# A nanobody against a Cellvibrio ABM domain protein

A helical tyrosine, with a lysine and an aspartate nearby, marks the site this nanobody addresses on an ABM domain-containing protein from an unclassified Cellvibrio. All structures and binding outcomes here come from computational prediction, not measurement.

Target sequence: MAITRINNFEAKVGSEQKLYEFLQSVISVVKNCPGCIGCQLLRSTENSANLVIVEQWDSIEAHRNAASAIPPEQLKAAYDFFATPPSGSYYTE

Starting nanobody: QVQLQESGGGLVQAGGSLRLSCAVSGIDIRMGLLYWYRQAPGKQRELVAIINIFSDEEYADSAKGRFTISRDNTKNTVYLQMDNLKPEDTAVYYCNAWYRRRDYWGQGTQVTVSS

Computed backbone of the complex, before any changes:
């Protein structure tokens, strides 16, 4: 049964578009990972600093394996965009 | 002032385990890119493990399956659990944090694995 991963992000004031663009690049990598069924980046209509990635995976293990696909050097460029640490959880129907 | 202080090193028999700790003050480790490195005598410092802002973990080939990086955000502490230790794991182990475009280093802790 497919598993849903929901990740929450908060941008610093003035970094909303930069964080959005960075997360689009993350989605491009994640979509090609084994076991990824799909993913979608969403922006909050109430607060543009809040973003969510909703992902569908074959399993929790598939999601964990995909996490290591993001190069540390790409992440360094984006660290300044986050106001708070990202968070996430797994969900099922 | 940012400080990283490693502990938990020591002498252990091959096949044994150790858990290294890196107590961090002055920065929030959740907002940093965190590393363990090691340096054996006469060798260059080498990467062992990384944990990033997403809590994703990466390992050098020599560490995969035996070592685990983690953090305790309540204690602002980074860990390296080392299992099935081998003599070639003998080295000084260093904690490193990249935060706001700066690198911060601990003083290191010695790990010695006897055969």
């Amino acid at each position: 049964m497919a598993i849903t991963r929901i990740n929450n992000f908060e941008a610093k004031v003035g970094s909303e578009q930069k964080l959005y663009e960075f997360l689009q690049s993350v989605i491009s990598v994640v979509k090609n990972c084994p076991g990824c069924i799909g993913c979608q980046l969403l922006r909050s209509t109430e607060n543009s600093a809040n973003l969510v990635i909703v992902e569908q995976w074959d399993s929790i293990e598939a999601h964990r394996n995909a996490a290591s696909a993001i190069p540390p050097e790409q992440l360094k460029a984006a660290y300044d965009f986050f106001a708070t640490p990202p968070s996430g959880s797994y969900y099922t129907e | 002032q940012v400080q990283l202080q490693e502990s938990g090193g020591g002498l252990v028999q091959a096949g044994g385990s150790l858990r290294l700790s890196c107590a961090v003050s002055g920065i929030d480790i959740r907002m940093g890119l965190l590393y363990w490195y090691r340096q054996a005598p006469g060798k260059q410092r080498e990467l062992v493990a990384i944990i990033n802002i997403f809590s994703d973990e990466e390992y050098a080939d020599s560490a995969k399956g035996r070592f685990t990086i983690s953090r305790d955000n309540t204690k602002n502490t980074v860990y390296l659990q080392m299992d099935n230790l081998k003599p070639e794991d003998t080295a000084v182990y260093y904690c490193n944090a990249w935060y706001r475009r700066r690198d911060y280093w601990g003083q290191g802790t010695q790990v010695t694995v006897s055969s």

Numbering is sequential along each chain, without an antibody scheme. The tyrosine is target Tyr79, initially contacted by binder Leu33 in CDR1, Ile53 in CDR2 and Trp98 in CDR3. Binder Phe54 lies against a hydrophobic patch of target Phe9, Phe22, Leu75, Phe82 and Pro86, while binder Arg101 forms a salt bridge with target Asp80.

Every mutation is in the binder. Each variant is built on and compared with the reference, the best design so far.

## Variant 1

With p.Tyr35His, p.Phe54Ile and p.Asp56Glu, predicted affinity decreases. Of the hydrophobic patch that binder Phe54 covered, the shorter Ile54 reaches only target Leu75. Binder Glu56 adds a hydrogen bond to the target's Ser68 backbone, while His35 loses a faint contact with target Lys76. Lost aromatic burial probably outweighs the new bond, and binder Arg100 also ends up near the like-charged target Lys12. The starting design remains the reference.

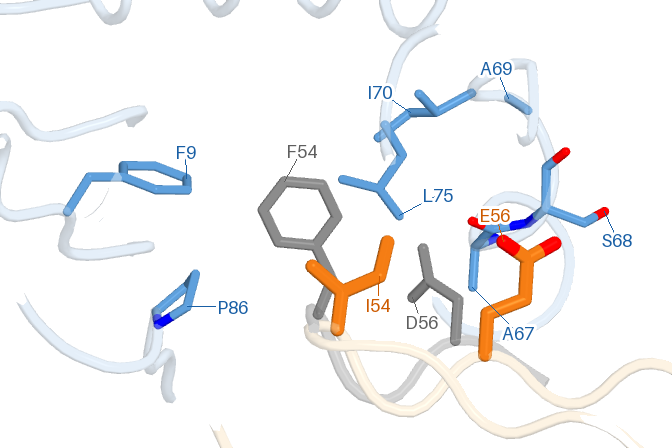
Mutations p.Phe54Ile and p.Asp56Glu near target Phe9, Ala67, Ser68 and Leu75, with old side chains gray, new ones orange and target residues blue. Dashes in these pictures mark polar contacts in a single prediction; a bond that most other predictions lack is treated as absent in the text.

## Variant 2

The CDR1 mutations p.Arg30Ser, p.Gly32Asn and p.Leu33Ile are predicted to be strongly deleterious. No reliable pose emerges, so only the old contacts offer clues. Binder Arg30 rested on target Pro85, and Leu33 against target Lys76 and Tyr79. A short serine and a β-branched isoleucine may fit these surfaces poorly, or asparagine may constrain the loop where glycine did not.

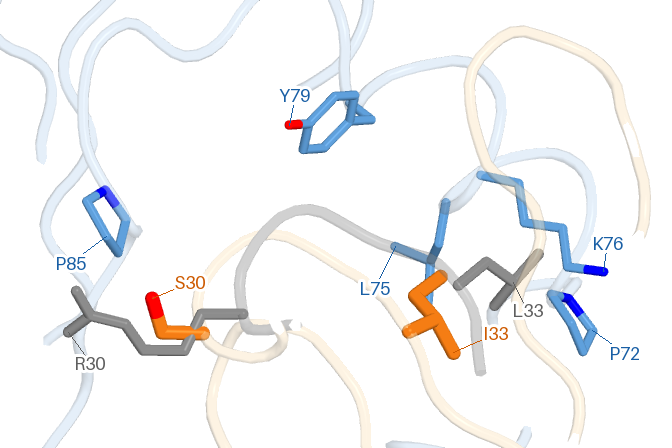
Mutations p.Leu33Ile and p.Arg30Ser, with target Lys76, Tyr79 and Pro85.

## Variant 3

Combining p.Phe54Val, p.Asp56Tyr and p.Arg101Tyr gives a variant that ranks far worse. Its placement on the target is uncertain. Valine is probably too small for the patch under binder Phe54, and tyrosine cannot reproduce the salt bridge to target Asp80. The added bulk beside target Ala67 could contribute too.

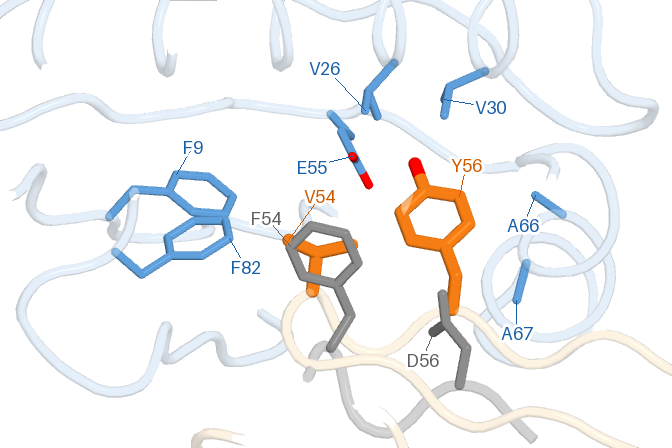
Mutations p.Phe54Val and p.Asp56Tyr, with target Phe9, Ala67 and Phe82.

## Variant 4

With p.Glu58Ile and p.Arg101His, the modelled interface improves. Binder Glu58 only grazed target Ser68 and Pro72, whereas Ile58 settles against target Ala67, a sensible partner for a nonpolar side chain. In CDR3, His101 replaces the salt bridge to target Asp80 with a hydrogen bond and close packing. Either change could explain the gain, which comes although binder Leu33 leaves target Tyr79. Both enter the reference.

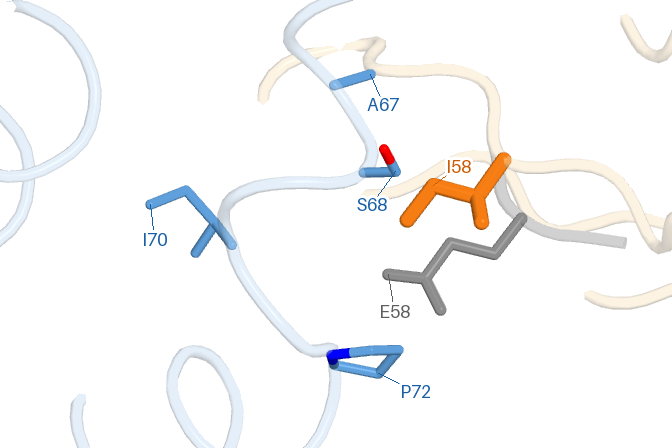
Mutation p.Glu58Ile beside target Ala67, Ser68, Ile70 and Pro72.

## Variant 5

The set p.Ile58Asn, p.Trp98Leu and p.Tyr99Met is predicted to bind much worse. It yields no dependable complex. Binder Trp98 laid a broad ring against target Lys76 and Tyr79, an area leucine is unlikely to cover, and Asn58 puts a polar group where isoleucine met target Ala67. Binder Tyr99 had little target contact to lose.

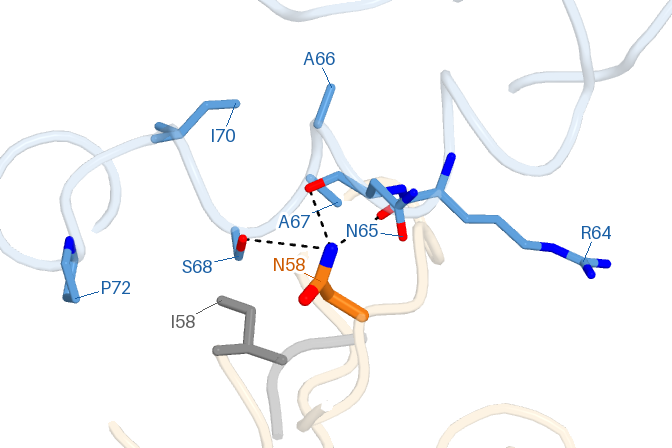
Mutation p.Ile58Asn near target Ala67, Ser68 and Pro72.

## Variant 6

Introducing p.Leu33Ile, p.Phe54Asn and p.Trp98Arg lowers predicted affinity sharply. The nanobody cannot be placed with confidence. Asparagine is a poor match for the hydrophobic patch around target Phe9, and arginine would bring positive charge beside target Lys76. With two aromatic contacts removed together, little can be said about binder Ile33.

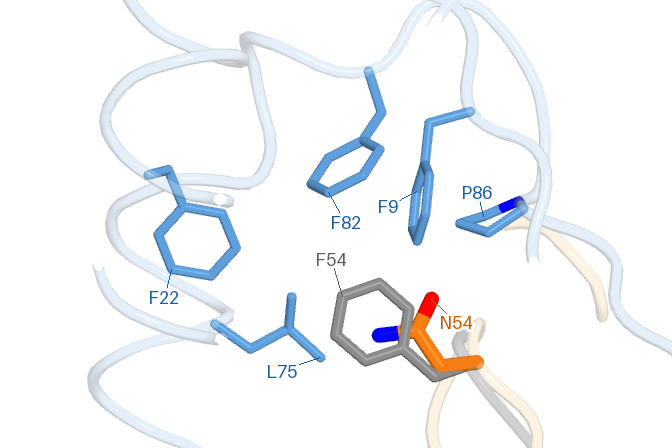
Mutation p.Phe54Asn laid onto the earlier design's pose, with target Phe9, Leu75, Phe82 and Pro86.

## Variant 7

Together, p.Leu33Phe, p.Asn52Glu and p.Arg100Lys are predicted to be neutral. Binder Phe33 keeps leucine's contacts with target Pro72 and Lys76 and extends to Leu75 and Tyr79. Binder Glu52 touches target Leu75 as asparagine did, and Lys100 stays against target Tyr79, adding a hydrogen bond through its backbone. The contacts do not explain why this richer interface brings no gain. The reference is unchanged.

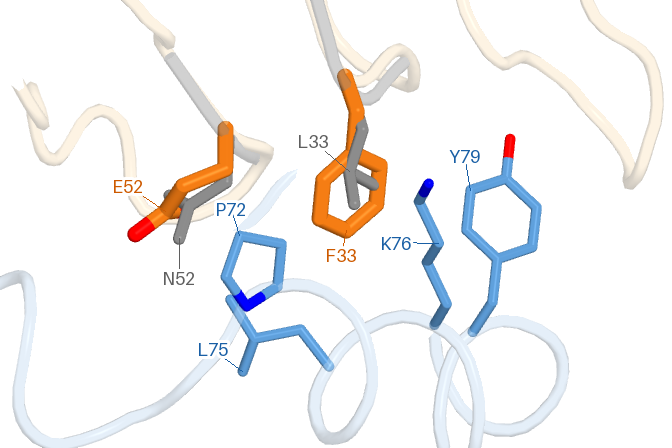
Mutations p.Leu33Phe and p.Asn52Glu, with target Pro72, Leu75, Lys76 and Tyr79.

## Variant 8

The modelled interface deteriorates markedly with p.Tyr35Trp, p.Tyr99Gly and p.Arg100Lys. In the reference, binder Tyr35 hydrogen-bonds to target Lys76; tryptophan, lacking the hydroxyl, merely leans against it. Binder Lys100 now hardly reaches target Tyr79, perhaps because the neighbouring glycine loosens CDR3. A new salt bridge between binder Asp103 and target Lys76 does not compensate.

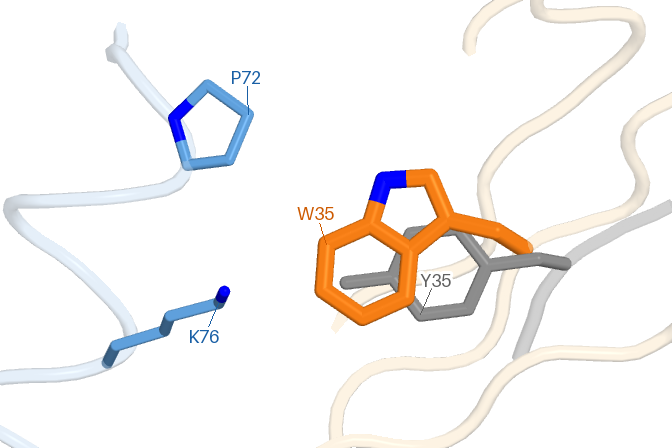
Mutation p.Tyr35Trp beside target Pro72 and Lys76.

## Variant 9

The combination of p.Gly32Ser, p.Ile53Leu and p.Arg100Lys is predicted to be beneficial. Binder Leu53 keeps target Leu75 and Pro86 but trades Phe82 for Tyr79, so moving the side chain's branch point may improve the fit. Binder Lys100 lies against target Tyr79 as arginine did. Ser32 has no persistent target contact, and any effect is probably on loop shape. No mutation can be credited alone, and all three join the reference.

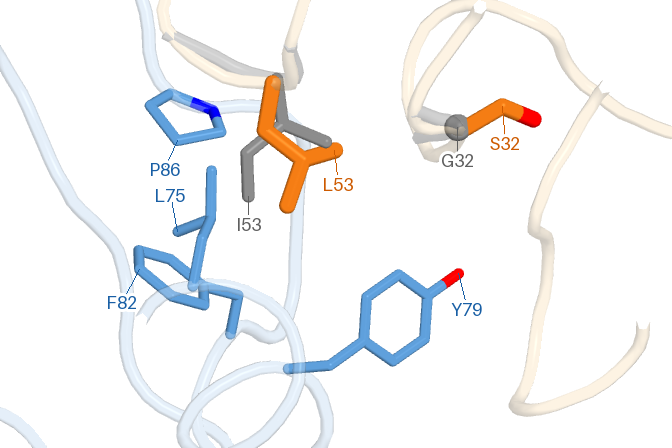
Mutations p.Ile53Leu and p.Gly32Ser, with target Leu75, Tyr79, Phe82 and Pro86.

## Variant 10

A variant carrying p.Asp56Gly and p.His101Gly ranks worse. Binder Gly101 gives up both the hydrogen bond and the packing with target Asp80, and Gly56 only skims target Ala67 and Ser68. Elsewhere, binder Met31 leaves target Tyr79 for Phe82, and Tyr35 loses its bond to target Lys76. New hydrogen bonds from binder Asn52 and Leu53 do not make up for this. Removing the histidine seems the likelier cause, as it made the more specific contact.

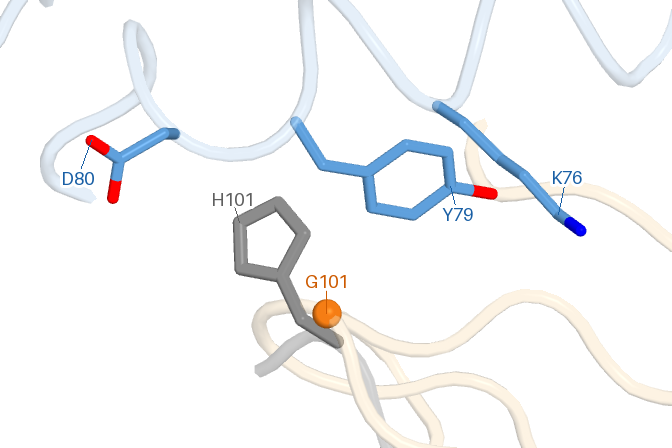
Mutation p.His101Gly near target Lys76, Tyr79 and Asp80.

## Variant 11

Predicted affinity increases with p.Leu33Phe, p.Asn52Glu and p.Asp56Gly. The ring of binder Phe33 adds target Leu75 to Pro72 and Lys76, Glu52 stays against that same leucine, and binder Leu53 picks up target Phe82. Binder Gly56 has little contact with target Ala67, so the aspartate appears dispensable.

The first two mutations were part of neutral variant 7. The difference may lie in the Ser32 and Leu53 background, or in removing an acidic side chain near the new Glu52. All three are carried into the reference.

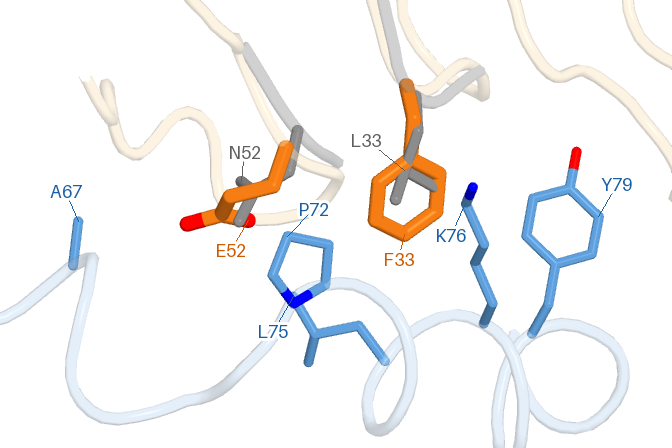
Mutations p.Leu33Phe and p.Asn52Glu, with target Ala67, Pro72, Leu75 and Lys76.

## Variant 12

With p.Tyr35Gln, p.Leu53Asp and p.Phe54Trp, the nanobody is predicted to bind far worse. Binder Trp54 still covers much of the hydrophobic patch, though not target Phe82, and both it and Asp53 make backbone hydrogen bonds to target Arg5. However, aspartate abandons leucine's contacts with target Tyr79, Phe82 and Pro86, a surface ill suited to charge. Binder Gln35 loses target Lys76, and Met31 comes off target Tyr79. These losses prevent a separate verdict on tryptophan.

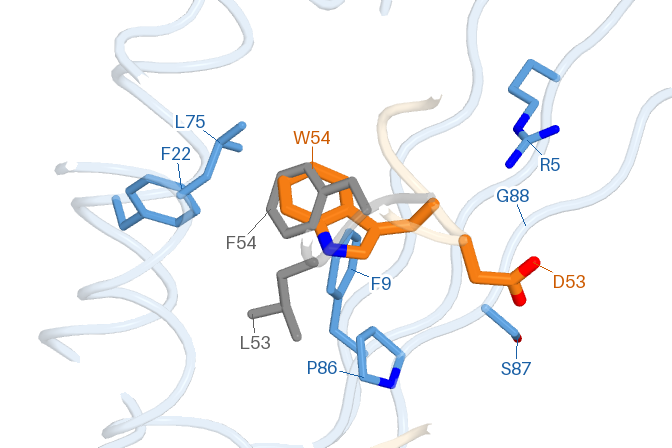
Mutations p.Phe54Trp and p.Leu53Asp, with target Arg5, Phe9, Phe22, Leu75 and Pro86.

## Variant 13

The adjacent mutations p.Leu53Tyr and p.Phe54Pro rank much worse. No trustworthy pose is obtained. Proline removes the ring that reached target Phe9 and restricts the CDR2 backbone, while tyrosine may be too large for leucine's place among target Tyr79, Phe82 and Pro86.

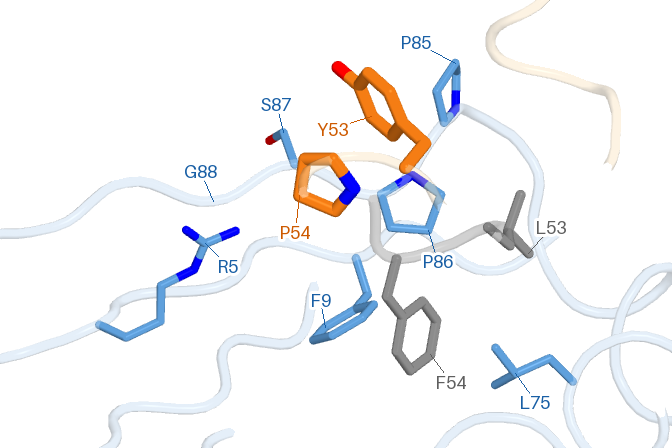
Mutations p.Phe54Pro and p.Leu53Tyr laid onto the earlier design's pose, with target Phe9, Leu75 and Pro86.

## Variant 14

A large fall in predicted affinity follows p.Met31Ile, p.Glu57Trp and p.Ile58Tyr. Binder Ile31 retains the backbone bond to target Tyr79 and contact with Pro85, but misses Thr84. Binder Trp57 gains packing against target Arg64, while Tyr58 gives up target Ala67 and hydrogen-bonds to the target's Ile70 backbone. These modest exchanges do not account for the size of the drop.

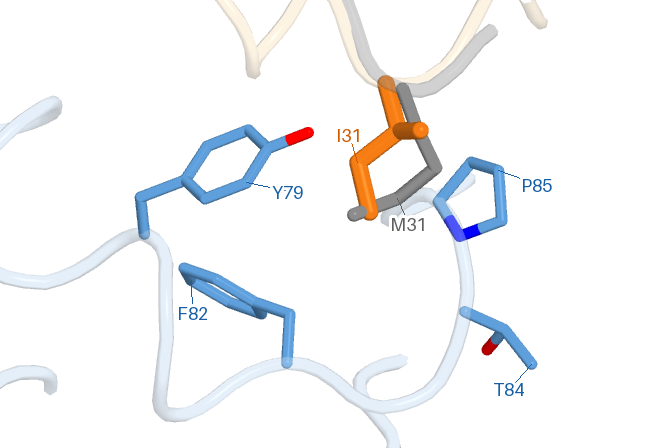
Mutation p.Met31Ile near target Tyr79, Phe82, Thr84 and Pro85.

## Variant 15

The mutations p.Phe33Trp, p.Phe54Arg and p.His101Ile are predicted to be highly deleterious. The binding arrangement is unresolved. Binder Arg54 would place a charge in the hydrophobic patch, and Ile101 has no side-chain donor for target Asp80. Tryptophan might also crowd target Pro72, Leu75 and Lys76.

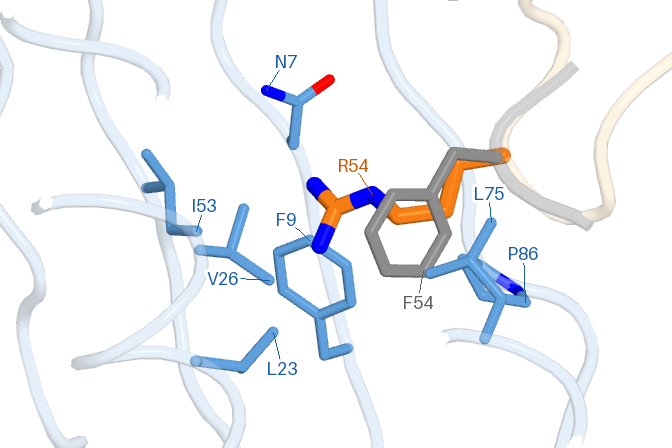
Mutation p.Phe54Arg laid onto the earlier design's pose, with target Phe9, Leu23, Leu75 and Pro86.

## Variant 16

With p.Arg30Glu, p.Phe33Tyr and p.Tyr35Asn, the modelled interface deteriorates substantially. Binder Glu30 still meets target Pro85, and Tyr33 keeps phenylalanine's contacts while adding a hydrogen bond to the target's Lys76 backbone. The visible losses are the bond from binder position 35 to Lys76, probably beyond asparagine's reach, and the contact of binder Leu53 with target Tyr79. The charge reversal may also matter.

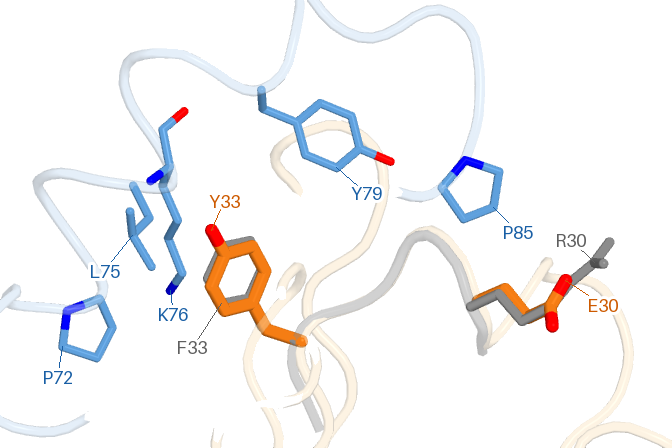
Mutations p.Phe33Tyr and p.Arg30Glu, with target Pro72, Leu75, Lys76 and Pro85.

## Variant 17

Pairing p.Met31Tyr with p.His101Asn is predicted to weaken binding greatly. No convincing complex forms. Binder Met31 fitted along target Tyr79, Thr84 and Pro85, where a rigid ring may be hard to accommodate. Asparagine can donate a hydrogen bond but may not reproduce histidine's reach and packing at target Asp80.

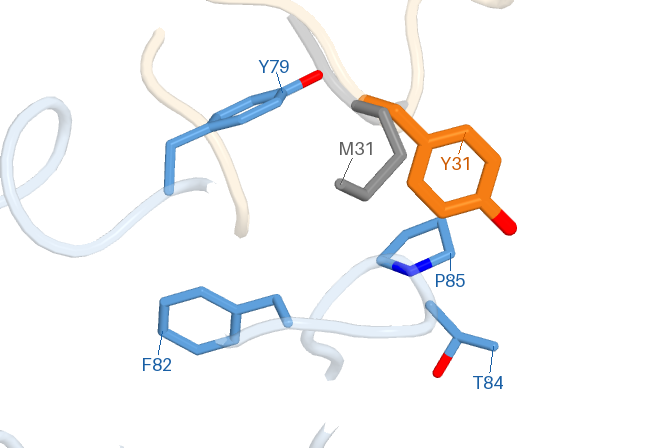
Mutation p.Met31Tyr laid onto the earlier design's pose, with target Tyr79, Thr84 and Pro85.

## Variant 18

The variant with p.Leu53Met, p.Gly56Arg and p.Tyr99Asp ranks far worse. Binder Met53 preserves leucine's contacts, Arg56 reaches target Ala67, and Asp99 is as marginal to target Tyr79 as tyrosine was. Yet binder Met31 loses its backbone bond to Tyr79, and Ile58 slips off target Ser68. Local contacts explain little here; Tyr99 may support loop structure, since each variant replacing it fares badly.

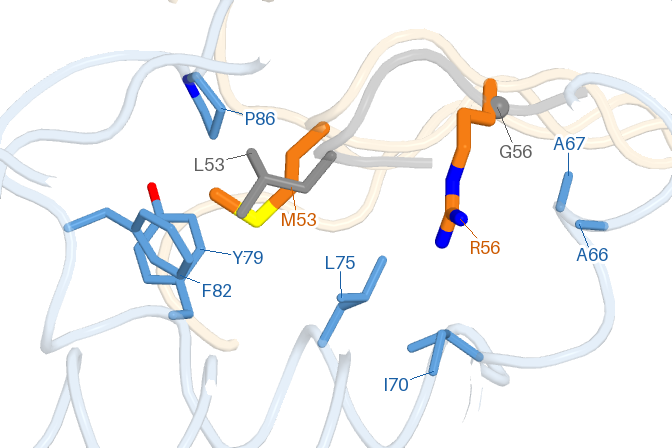
Mutations p.Leu53Met and p.Gly56Arg, with target Ala67, Tyr79, Phe82 and Pro86.

## What the target wants from a binder

Variant 11 is the best design overall, ranking far better than the start with a confidently predicted interface. It carries p.Gly32Ser, p.Leu33Phe, p.Asn52Glu, p.Ile53Leu, p.Asp56Gly, p.Glu58Ile, p.Arg100Lys and p.Arg101His.

Final sequence: QVQLQESGGGLVQAGGSLRLSCAVSGIDIRMSFLYWYRQAPGKQRELVAIIELFSGEIYADSAKGRFTISRDNTKNTVYLQMDNLKPEDTAVYYCNAWYKHRDYWGQGTQVTVSS

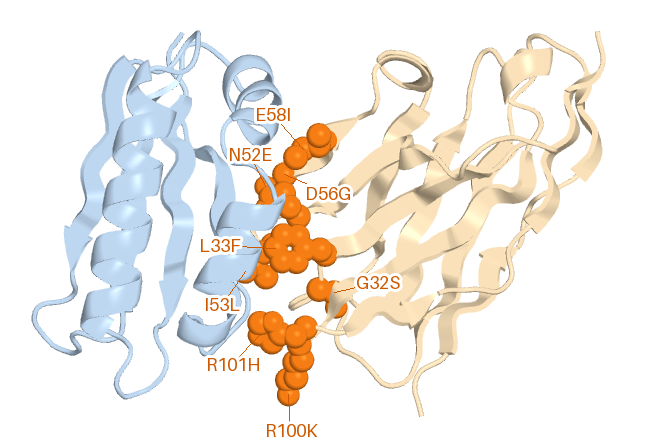
The whole final complex, with the target pale blue, the binder pale orange and side chains that differ from the start as orange spheres.

Because mutations came in groups, individual preferences are inferences. The predictions favor a hydrophobic centre, with binder Phe54 against target Phe9, Leu75, Phe82 and Pro86, and aliphatic Leu53 alongside. They also favor surrounding target Tyr79 with binder Leu53, flexible Met31, aromatic Trp98 and long-chained Lys100. Binder Phe33 and Ile58 supply nonpolar cover around target Pro72.

The favored polar contacts are binder Tyr35 to target Lys76 and binder His101 to target Asp80, where a salt bridge appears unnecessary. Binder position 56 can do without a side chain.

The predictions argue against small, polar or charged replacements for binder Phe54, charge at position 53, and removing the aromatics at 35, 98 or 99. Every variant replacing Phe54 or Tyr35 ranks worse, even with another aromatic, and new peripheral hydrogen bonds do not make up for disturbing these central contacts.